Minibinder substitutions against bacterial 8-oxo-dGTP diphosphatase

Target, 8-oxo-dGTP diphosphatase: MQPLIVTAAIIGRAGEILITRRPEGKRQGGLWEFPGGKLEGGESPAACLCREIREELDLAIRVDTLFDVVHHRYEWGAVLLLAYRCTPLSATIRNLQVAEHRWVPPEALAGFPFLAADLPLLVRLSQPPAHESSR

Starting binder: MSLERFAEFARELRESGVIDSEQWDELLELAIKIVQGSGPEREKARAKLNEIMPAIIRKAREQAQ

Modelled complex:
Amino acid sequence: MQPLIVTAAIIGRAGEILITRRPEGKRQGGLWEFPGGKLEGGESPAACLCREIREELDLAIRVDTLFDVVHHRYEWGAVLLLAYRCTPLSATIRNLQVAEHRWVPPEALAGFPFLAADLPLLVRLSQPPAHESSR
Amino acid sequence: MSLERFAEFARELRESGVIDSEQWDELLELAIKIVQGSGPEREKARAKLNEIMPAIIRKAREQAQ
């Protein structure tokens, strides 16, 4: 059975990363995540992220580079999480489909209760870049 | 090979330096098109993957020696 393909945006601004809290009425409500969503048929991951982030937050982004890929198995099935570094292109954020948003420095991320699938991203964000496009 | 196993393989190639970030992104996008696409899109992605993978595999083997 193929995993569910999910995209996530690591949106950076001034040394901080955007995180969002899931609405209480949803599965795992109240937990934090990097915003994004399921890949729809025919979409590239970048197109998916731009669509999802605008729908959830009314935020325009540029999708920059693939940051990490996480394979996670839940009781109900497997998820393949594709995480991309992104740059915000607009200033205003609206909580359209999220309970809350925060700009958080990477070292503070561990203080938030995250979805299990996102935890490897927190670990990688706390590490110095080895092969990322830094110059 | 399943999508998740291919994704893990590509991640390892990136971590080991066999591929760069642009190649990593390309491999993942091709794999997704092969899995979710249909008809000509899938065939083009498969052909492109077959075109680029041999050089990547050779480099991986050379680094393992």

Every structure and binding outcome here is a computed prediction, and none comes from an experiment.

1. The first design puts isoleucine in place of Asp25 and tryptophan in place of Leu28, both in helix 2 of the binder. Against the starting binder, which serves as the reference, this is predicted to weaken binding greatly. Leu28 rests against target Leu66, whereas the tryptophan also reaches target Val69 and Leu80; position 25 stays peripheral. The binder shifts, and its Leu3 loses target Ile5 and Leu80. The large ring may gain its contacts at the expense of existing ones, though neither substitution is isolated.

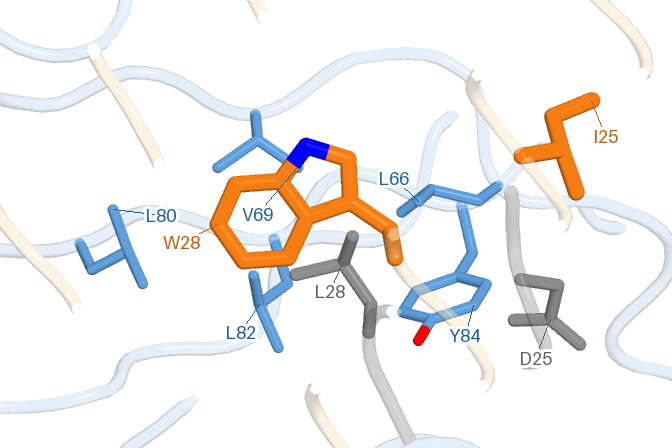
Tryptophan in place of Leu28 and isoleucine in place of Asp25, near target Leu66, Val69 and Leu80, with old side chains gray, new ones orange and target residues blue. Throughout, dashed lines are the polar contacts of just the one model drawn; the text follows the consensus of the predictions, so the two can differ.

2. Histidine in place of Arg11, in helix 1, and tyrosine in place of Ile32, in helix 2, are predicted to weaken binding sharply. In the reference, Arg11 forms a salt bridge with target Asp68, and Ile32 lies against target Ile5 and Leu39. The variant cannot be placed reliably, so its contacts are unknown. A shorter, mostly neutral histidine would probably lose the salt bridge, and tyrosine may be too large for the isoleucine's site.

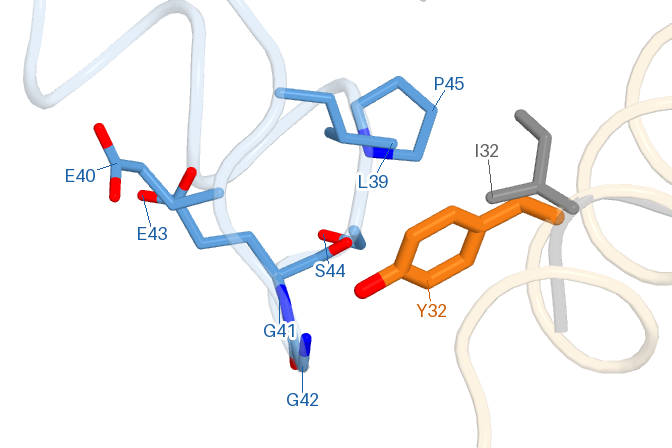
Tyrosine in place of Ile32, overlaid on the reference pose beside target Leu39 through Pro45.

3. This design has tyrosine in place of both Leu3, in helix 1, and Val35, in helix 2. The pair is predicted to weaken binding severely. Leu3 normally meets target Ile5 and Leu80, and Val35 meets target Gln2. No dependable arrangement emerges for the variant. A long ring with a polar tip may fit the aliphatic patch less well than leucine, but either tyrosine could be responsible.

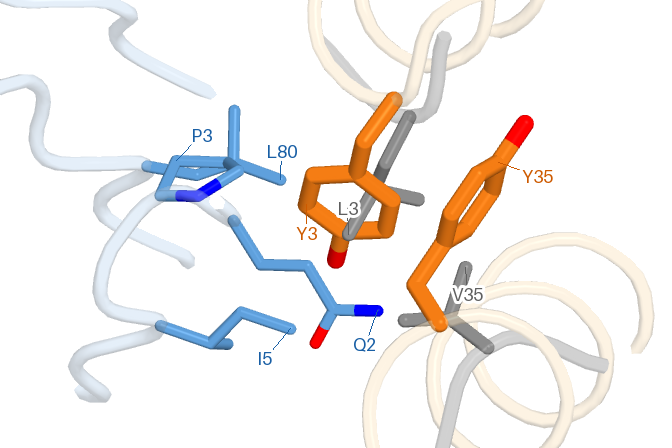
Tyrosines in place of Leu3 and Val35, with target Gln2, Pro3, Ile5 and Leu80.

4. With histidine in place of Glu29 and alanine in place of Val35, the design is predicted to strengthen binding, and it becomes the reference. His29, in helix 2, keeps the glutamate's contact with target Pro45, while Ala35 only grazes target Gln2. Binder Asp25 settles against target Tyr84, and binder Leu3 gains target Pro3, although both Leu3 and Ile32 lose target Ile5. A largely neutral ring may suit the proline better than a carboxylate does, but the smaller residue at 35 could matter as much.

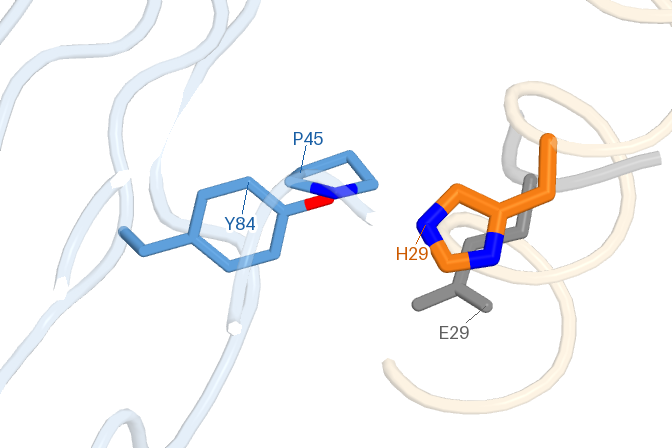
Histidine in place of Glu29, with target Pro45 and Tyr84.

5. Next come phenylalanine in place of Ala7, in helix 1, and glutamine in place of Ser21, in helix 2. Together they are predicted to weaken binding by a wide margin. Ala7 sits directly against target Leu80, while Ser21 scarcely reaches target Leu66. The variant's position on the target is uncertain. Crowding is a plausible cause, since a benzyl group must fit where a methyl already makes contact.

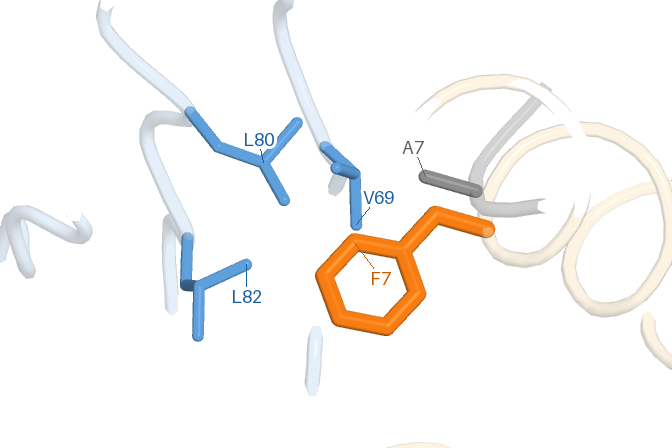
Phenylalanine in place of Ala7, with target Val69, Leu80 and Leu82.

6. Leucine in place of Glu15, in helix 1, combined with tryptophan in place of Gln36, in helix 2, is predicted to weaken binding greatly. Glu15 forms a salt bridge with target Arg124, whereas leucine finds no lasting partner. Gln36 hydrogen-bonds to the backbone of target Pro3; the tryptophan instead lies against target Leu39, Ser44 and Pro45 in a shifted pose. The new packing apparently fails to repay the loss of these polar links.

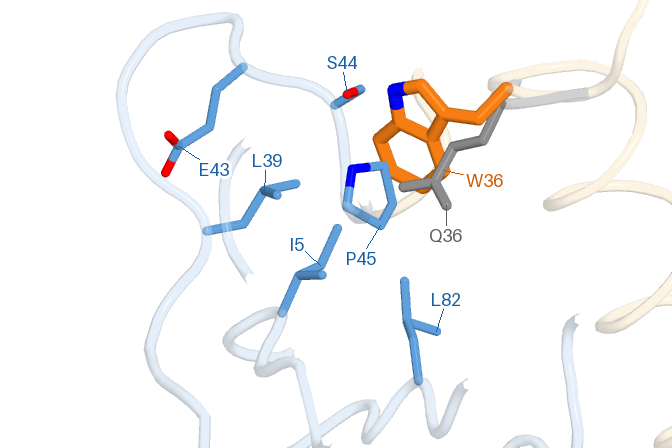
Tryptophan in place of Gln36 near target Leu39, Ser44 and Pro45, with the old binder overlaid on the new pose.

7. Phenylalanine in place of Glu8, in helix 1, and leucine in place of Ser21 are predicted to strengthen binding. Both carry forward into the new reference. The old residues only brush the target, whereas Phe8 covers target Val69 and His71, and Leu21 nestles against target Val63, Thr65 and Tyr84. As the pose shifts, binder Leu3 regains target Ile5 and binder Arg11 adds target Leu66 and Val69, while some contacts with target Pro3 and Phe67 disappear. Burying more nonpolar surface probably helps, though the credit cannot be divided.

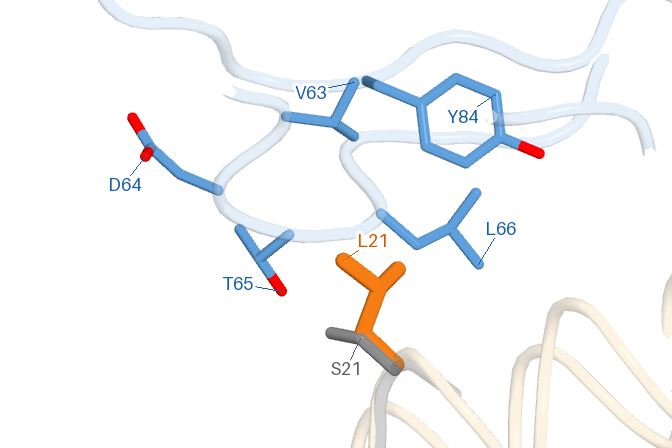
Leucine in place of Ser21 near target Val63, Thr65 and Tyr84, with the old binder overlaid on the new pose.

8. Putting aspartate in place of Glu15 and phenylalanine in place of Ile32 is predicted to weaken binding sharply. In the reference, Glu15 pairs with target Arg124, and Ile32 touches target Ile5 and Leu39. The variant yields no trustworthy model of the complex. Both substitutions keep the general chemistry and alter the shape: aspartate may fall short of the arginine, and the rigid ring may crowd its neighbours.

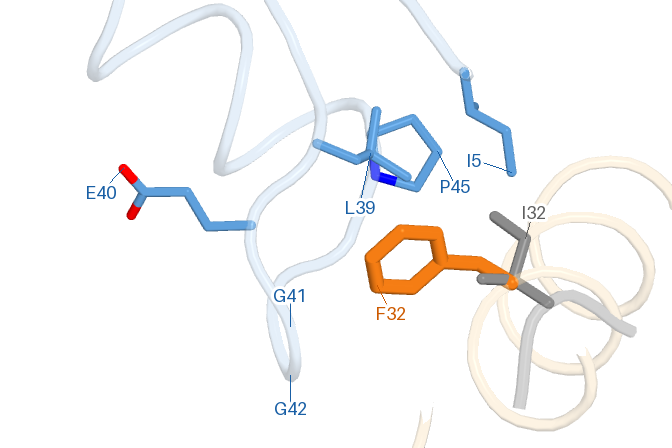
Phenylalanine in place of Ile32, with target Ile5, Leu39 and Pro45.

9. Threonine in place of Ala7 and methionine in place of Phe8 are predicted to weaken binding. Thr7 keeps the contact with target Leu80. Met8 keeps target Val69 but gives up His71, and binder Arg11 and Arg14 both lose target Leu66. The reduced packing along helix 1 could explain the decline, whether it stems from the flexible methionine or the branched threonine.

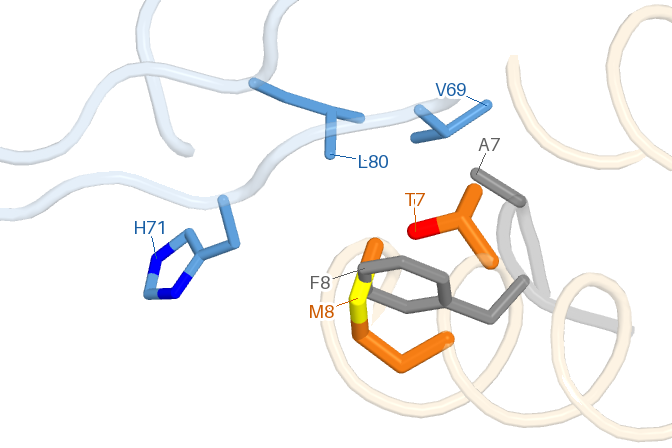
Methionine in place of Phe8 and threonine in place of Ala7, with target Val69, His71 and Leu80.

10. This design carries glutamate in place of Arg11 and histidine in place of Gln36. It is predicted to weaken binding greatly. The binder adopts a different pose, in which Glu11 touches target Leu66 and Tyr84 and the salt bridge to target Asp68 is gone. His36 trades the backbone hydrogen bond at target Pro3 for bonds to target His71 and Arg73. Repulsion between Glu11 and target Asp68 may drive the rearrangement, and the new bonds do not appear to compensate.

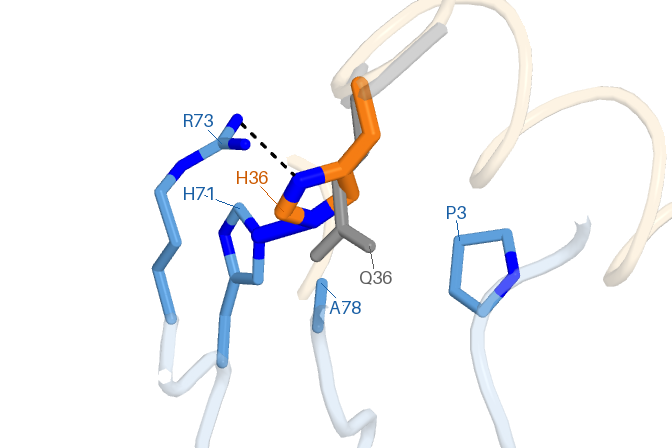
Histidine in place of Gln36 near target Pro3, His71, Arg73 and Ala78, with the old binder overlaid on the new pose.

11. Isoleucine in place of Leu3, together with arginine in place of His29, is predicted to weaken binding. Ile3 touches target Pro3 instead of Ile5 and Leu80. In the current reference, His29 hydrogen-bonds to the backbone of target Gly42 and leans on target Glu43 and Ser44; arginine retains only Ser44. Binder Leu28 gains target Pro45, but that seems too little to offset the losses at the substituted positions.

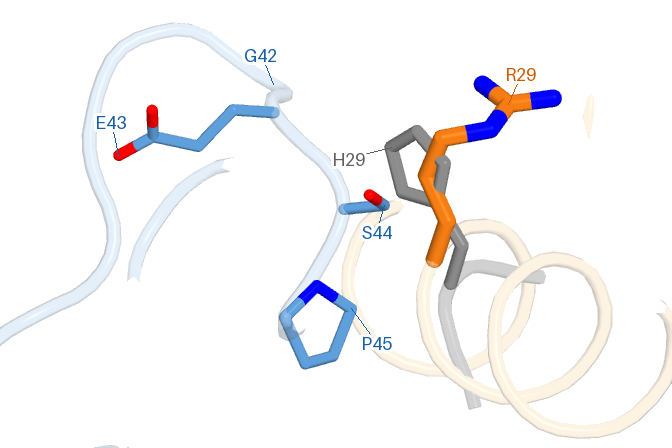
Arginine in place of His29, with target Gly42 through Pro45.

12. A single substitution, lysine in place of Leu3, is predicted to weaken binding severely. The variant has no reliable placement, but the effect belongs to position 3 alone. Leucine's partners, target Ile5 and Leu80, are nonpolar, so the likely cost is bringing a charge to a surface that cannot stabilize it.

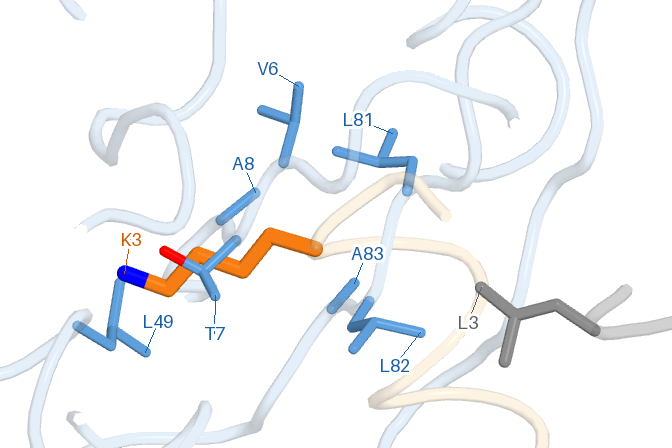
Lysine in place of Leu3, overlaid on the reference pose, with target Val6, Thr7, Leu81 and Leu82.

13. Alanine in place of Trp24, in helix 2, and glutamate in place of His29 are predicted to weaken binding greatly. Trp24 spans target Leu66 and Val69 and hydrogen-bonds to target Tyr84, while His29 engages the target loop from Gly42 to Ser44. How the variant would sit is unresolved. Alanine offers neither the indole's surface nor its hydrogen-bond donor, and glutamate may be unwelcome near target Glu43. Since the starting binder docks with Glu29, the missing tryptophan is the likelier cause.

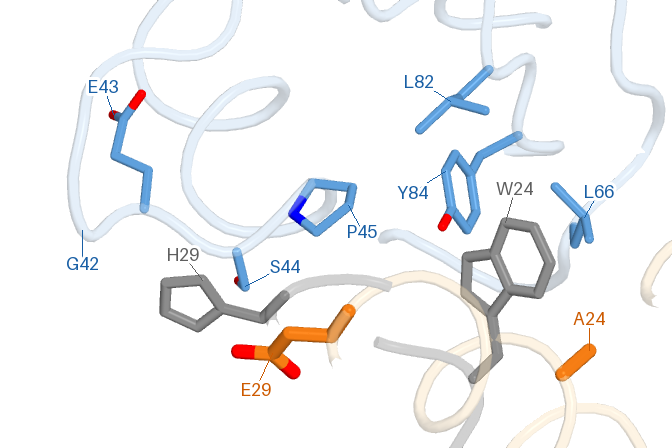
Glutamate in place of His29 and alanine in place of Trp24, with target Glu43, Ser44, Leu66 and Tyr84.

14. On its own, leucine in place of Asp25 is predicted to weaken binding sharply. Although peripheral at the start, Asp25 now hydrogen-bonds to target Ser44 and to the backbone of target Ala46. The variant's contacts cannot be assigned with confidence. A bulky nonpolar side chain may screen these polar groups from water while offering them no bonding partner.

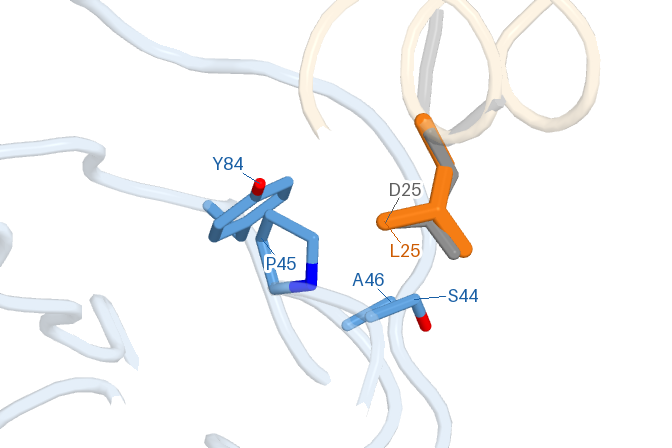
Leucine in place of Asp25, overlaid on the reference pose near target Ser44, Pro45, Ala46 and Tyr84.

15. Leucine in place of Phe8 and threonine in place of Asp25 are predicted to leave binding about the same, so the reference stands. Leu8 keeps target His71 but loses Val69, and Thr25 gives up the aspartate's hydrogen bonds and merely skims target Leu66. In the shifted pose, binder Arg11 and Arg14 lose packing, while binder Glu4, Leu21 and Trp24 gain target Pro3, Leu66 and Phe67, respectively. The Asp25 bonds thus seem dispensable here, perhaps because threonine is small and polar and other contacts compensate.

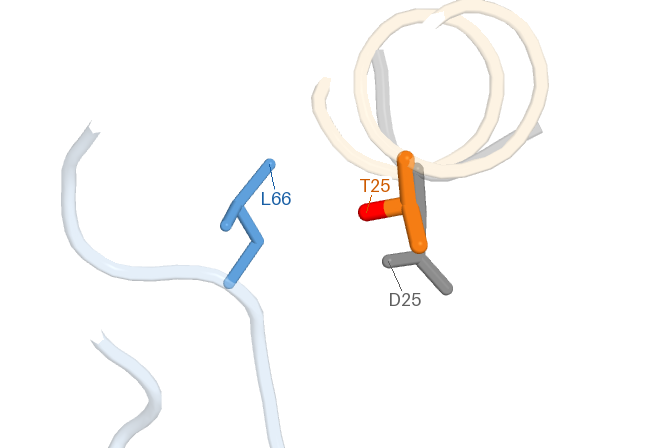
Threonine in place of Asp25 near target Leu66, with the old binder overlaid on the new pose.

16. Here the binder has leucine in place of His29 and tryptophan in place of Gln36, a combination predicted to weaken binding by a wide margin. Both reference residues hydrogen-bond to the target backbone, His29 at Gly42 and Gln36 at Pro3. No convincing docked model results for the variant. A leucine side chain cannot make such a bond, and tryptophan also lacks it in design 6, so losing these anchors is a reasonable explanation.

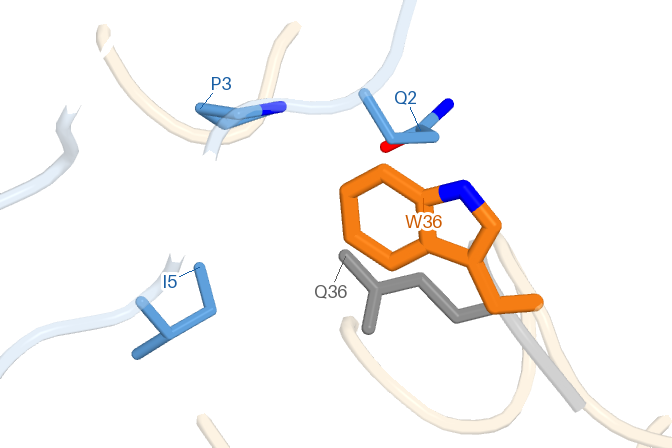
Tryptophan in place of Gln36, overlaid on the reference pose near target Gln2, Pro3 and Ile5.

17. Histidine in place of Leu3 and methionine in place of Leu21 are predicted to weaken binding greatly. In the reference, Leu3 meets target Ile5 and Leu80, and Leu21 meets target Val63, Thr65 and Tyr84. The variant's orientation is in doubt. A polar ring probably suits the first patch poorly, in keeping with the other substitutions at position 3, although methionine may contribute.

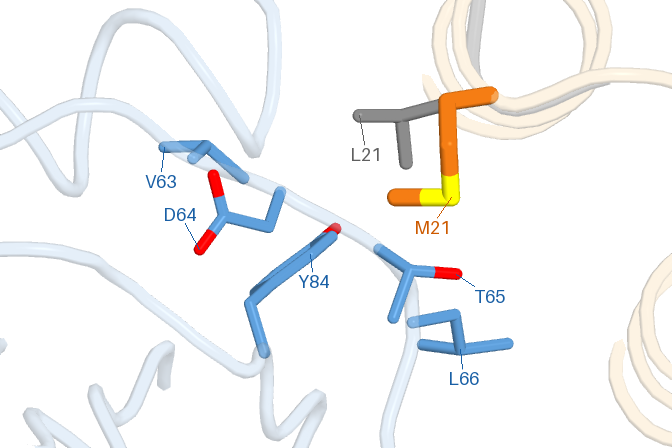
Methionine in place of Leu21, overlaid on the reference pose near target Val63, Thr65 and Tyr84.

18. Lysine in place of Arg11 is predicted to strengthen binding, and this design becomes the reference. Like arginine, lysine lies along target Leu66 and Val69, forms a salt bridge with target Asp68 and sits near the positive charge of target Arg124. The gain belongs to this substitution, but the unchanged contacts do not explain it.

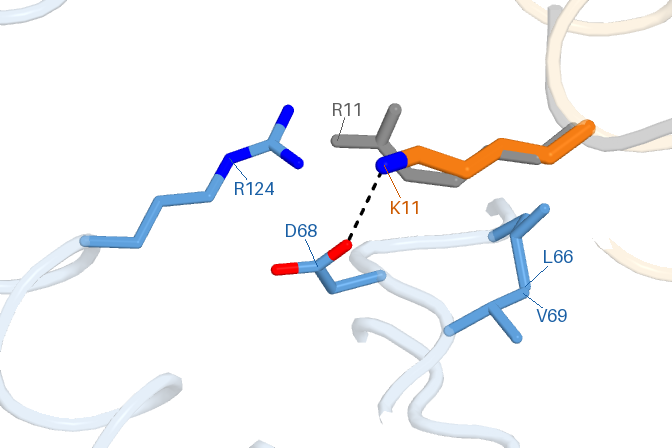
Lysine in place of Arg11, with target Leu66, Asp68, Val69 and Arg124.

Design 18 is the best overall and is predicted to bind far more strongly than the starting binder, with a confidently modelled interface. It carries Phe8, Lys11, Leu21, His29 and Ala35 as its substitutions.

Final binder: MSLERFAFFAKELRESGVIDLEQWDELLHLAIKIAQGSGPEREKARAKLNEIMPAIIRKAREQAQ

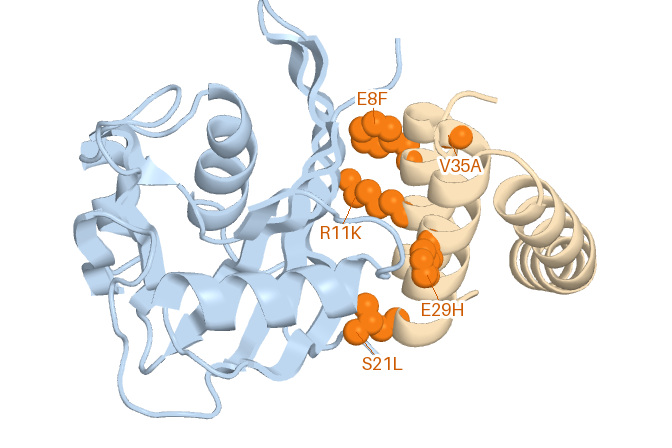
The whole final complex, with the target pale blue, the binder pale orange and side chains that differ from the start as orange spheres.

The predictions favor a binder whose two helices lay closely fitted nonpolar side chains over the target's strands. On helix 1, leucine at 3 covers target Ile5 and Leu80, a small alanine at 7 meets Leu80, and phenylalanine at 8 covers target Val69 and His71, with leucine tolerated there in one pairing. On helix 2, leucine at 21 meets target Val63, Thr65 and Tyr84, tryptophan at 24 engages target Leu66, Val69 and Tyr84, and isoleucine at 32 fits target Ile5 and Leu39.

Around this core, the predictions favor a positive residue at binder position 11 for target Asp68, with lysine ahead of arginine, and glutamate at 15 for target Arg124. They also favor a small polar residue at 25, histidine at 29 for the loop around target Glu43, and glutamine at 36 for the backbone of target Pro3.

The clearest things to avoid are lysine at binder position 3 and leucine at 25, each predicted to be very costly alone. Paired substitutions argue less directly against aromatic residues at 3, 7, 28, 32, 35 and 36, and against removing the binder's Trp24 or either salt bridge. Extra contacts from a larger side chain are no assurance of stronger predicted binding when established ones are lost along the way.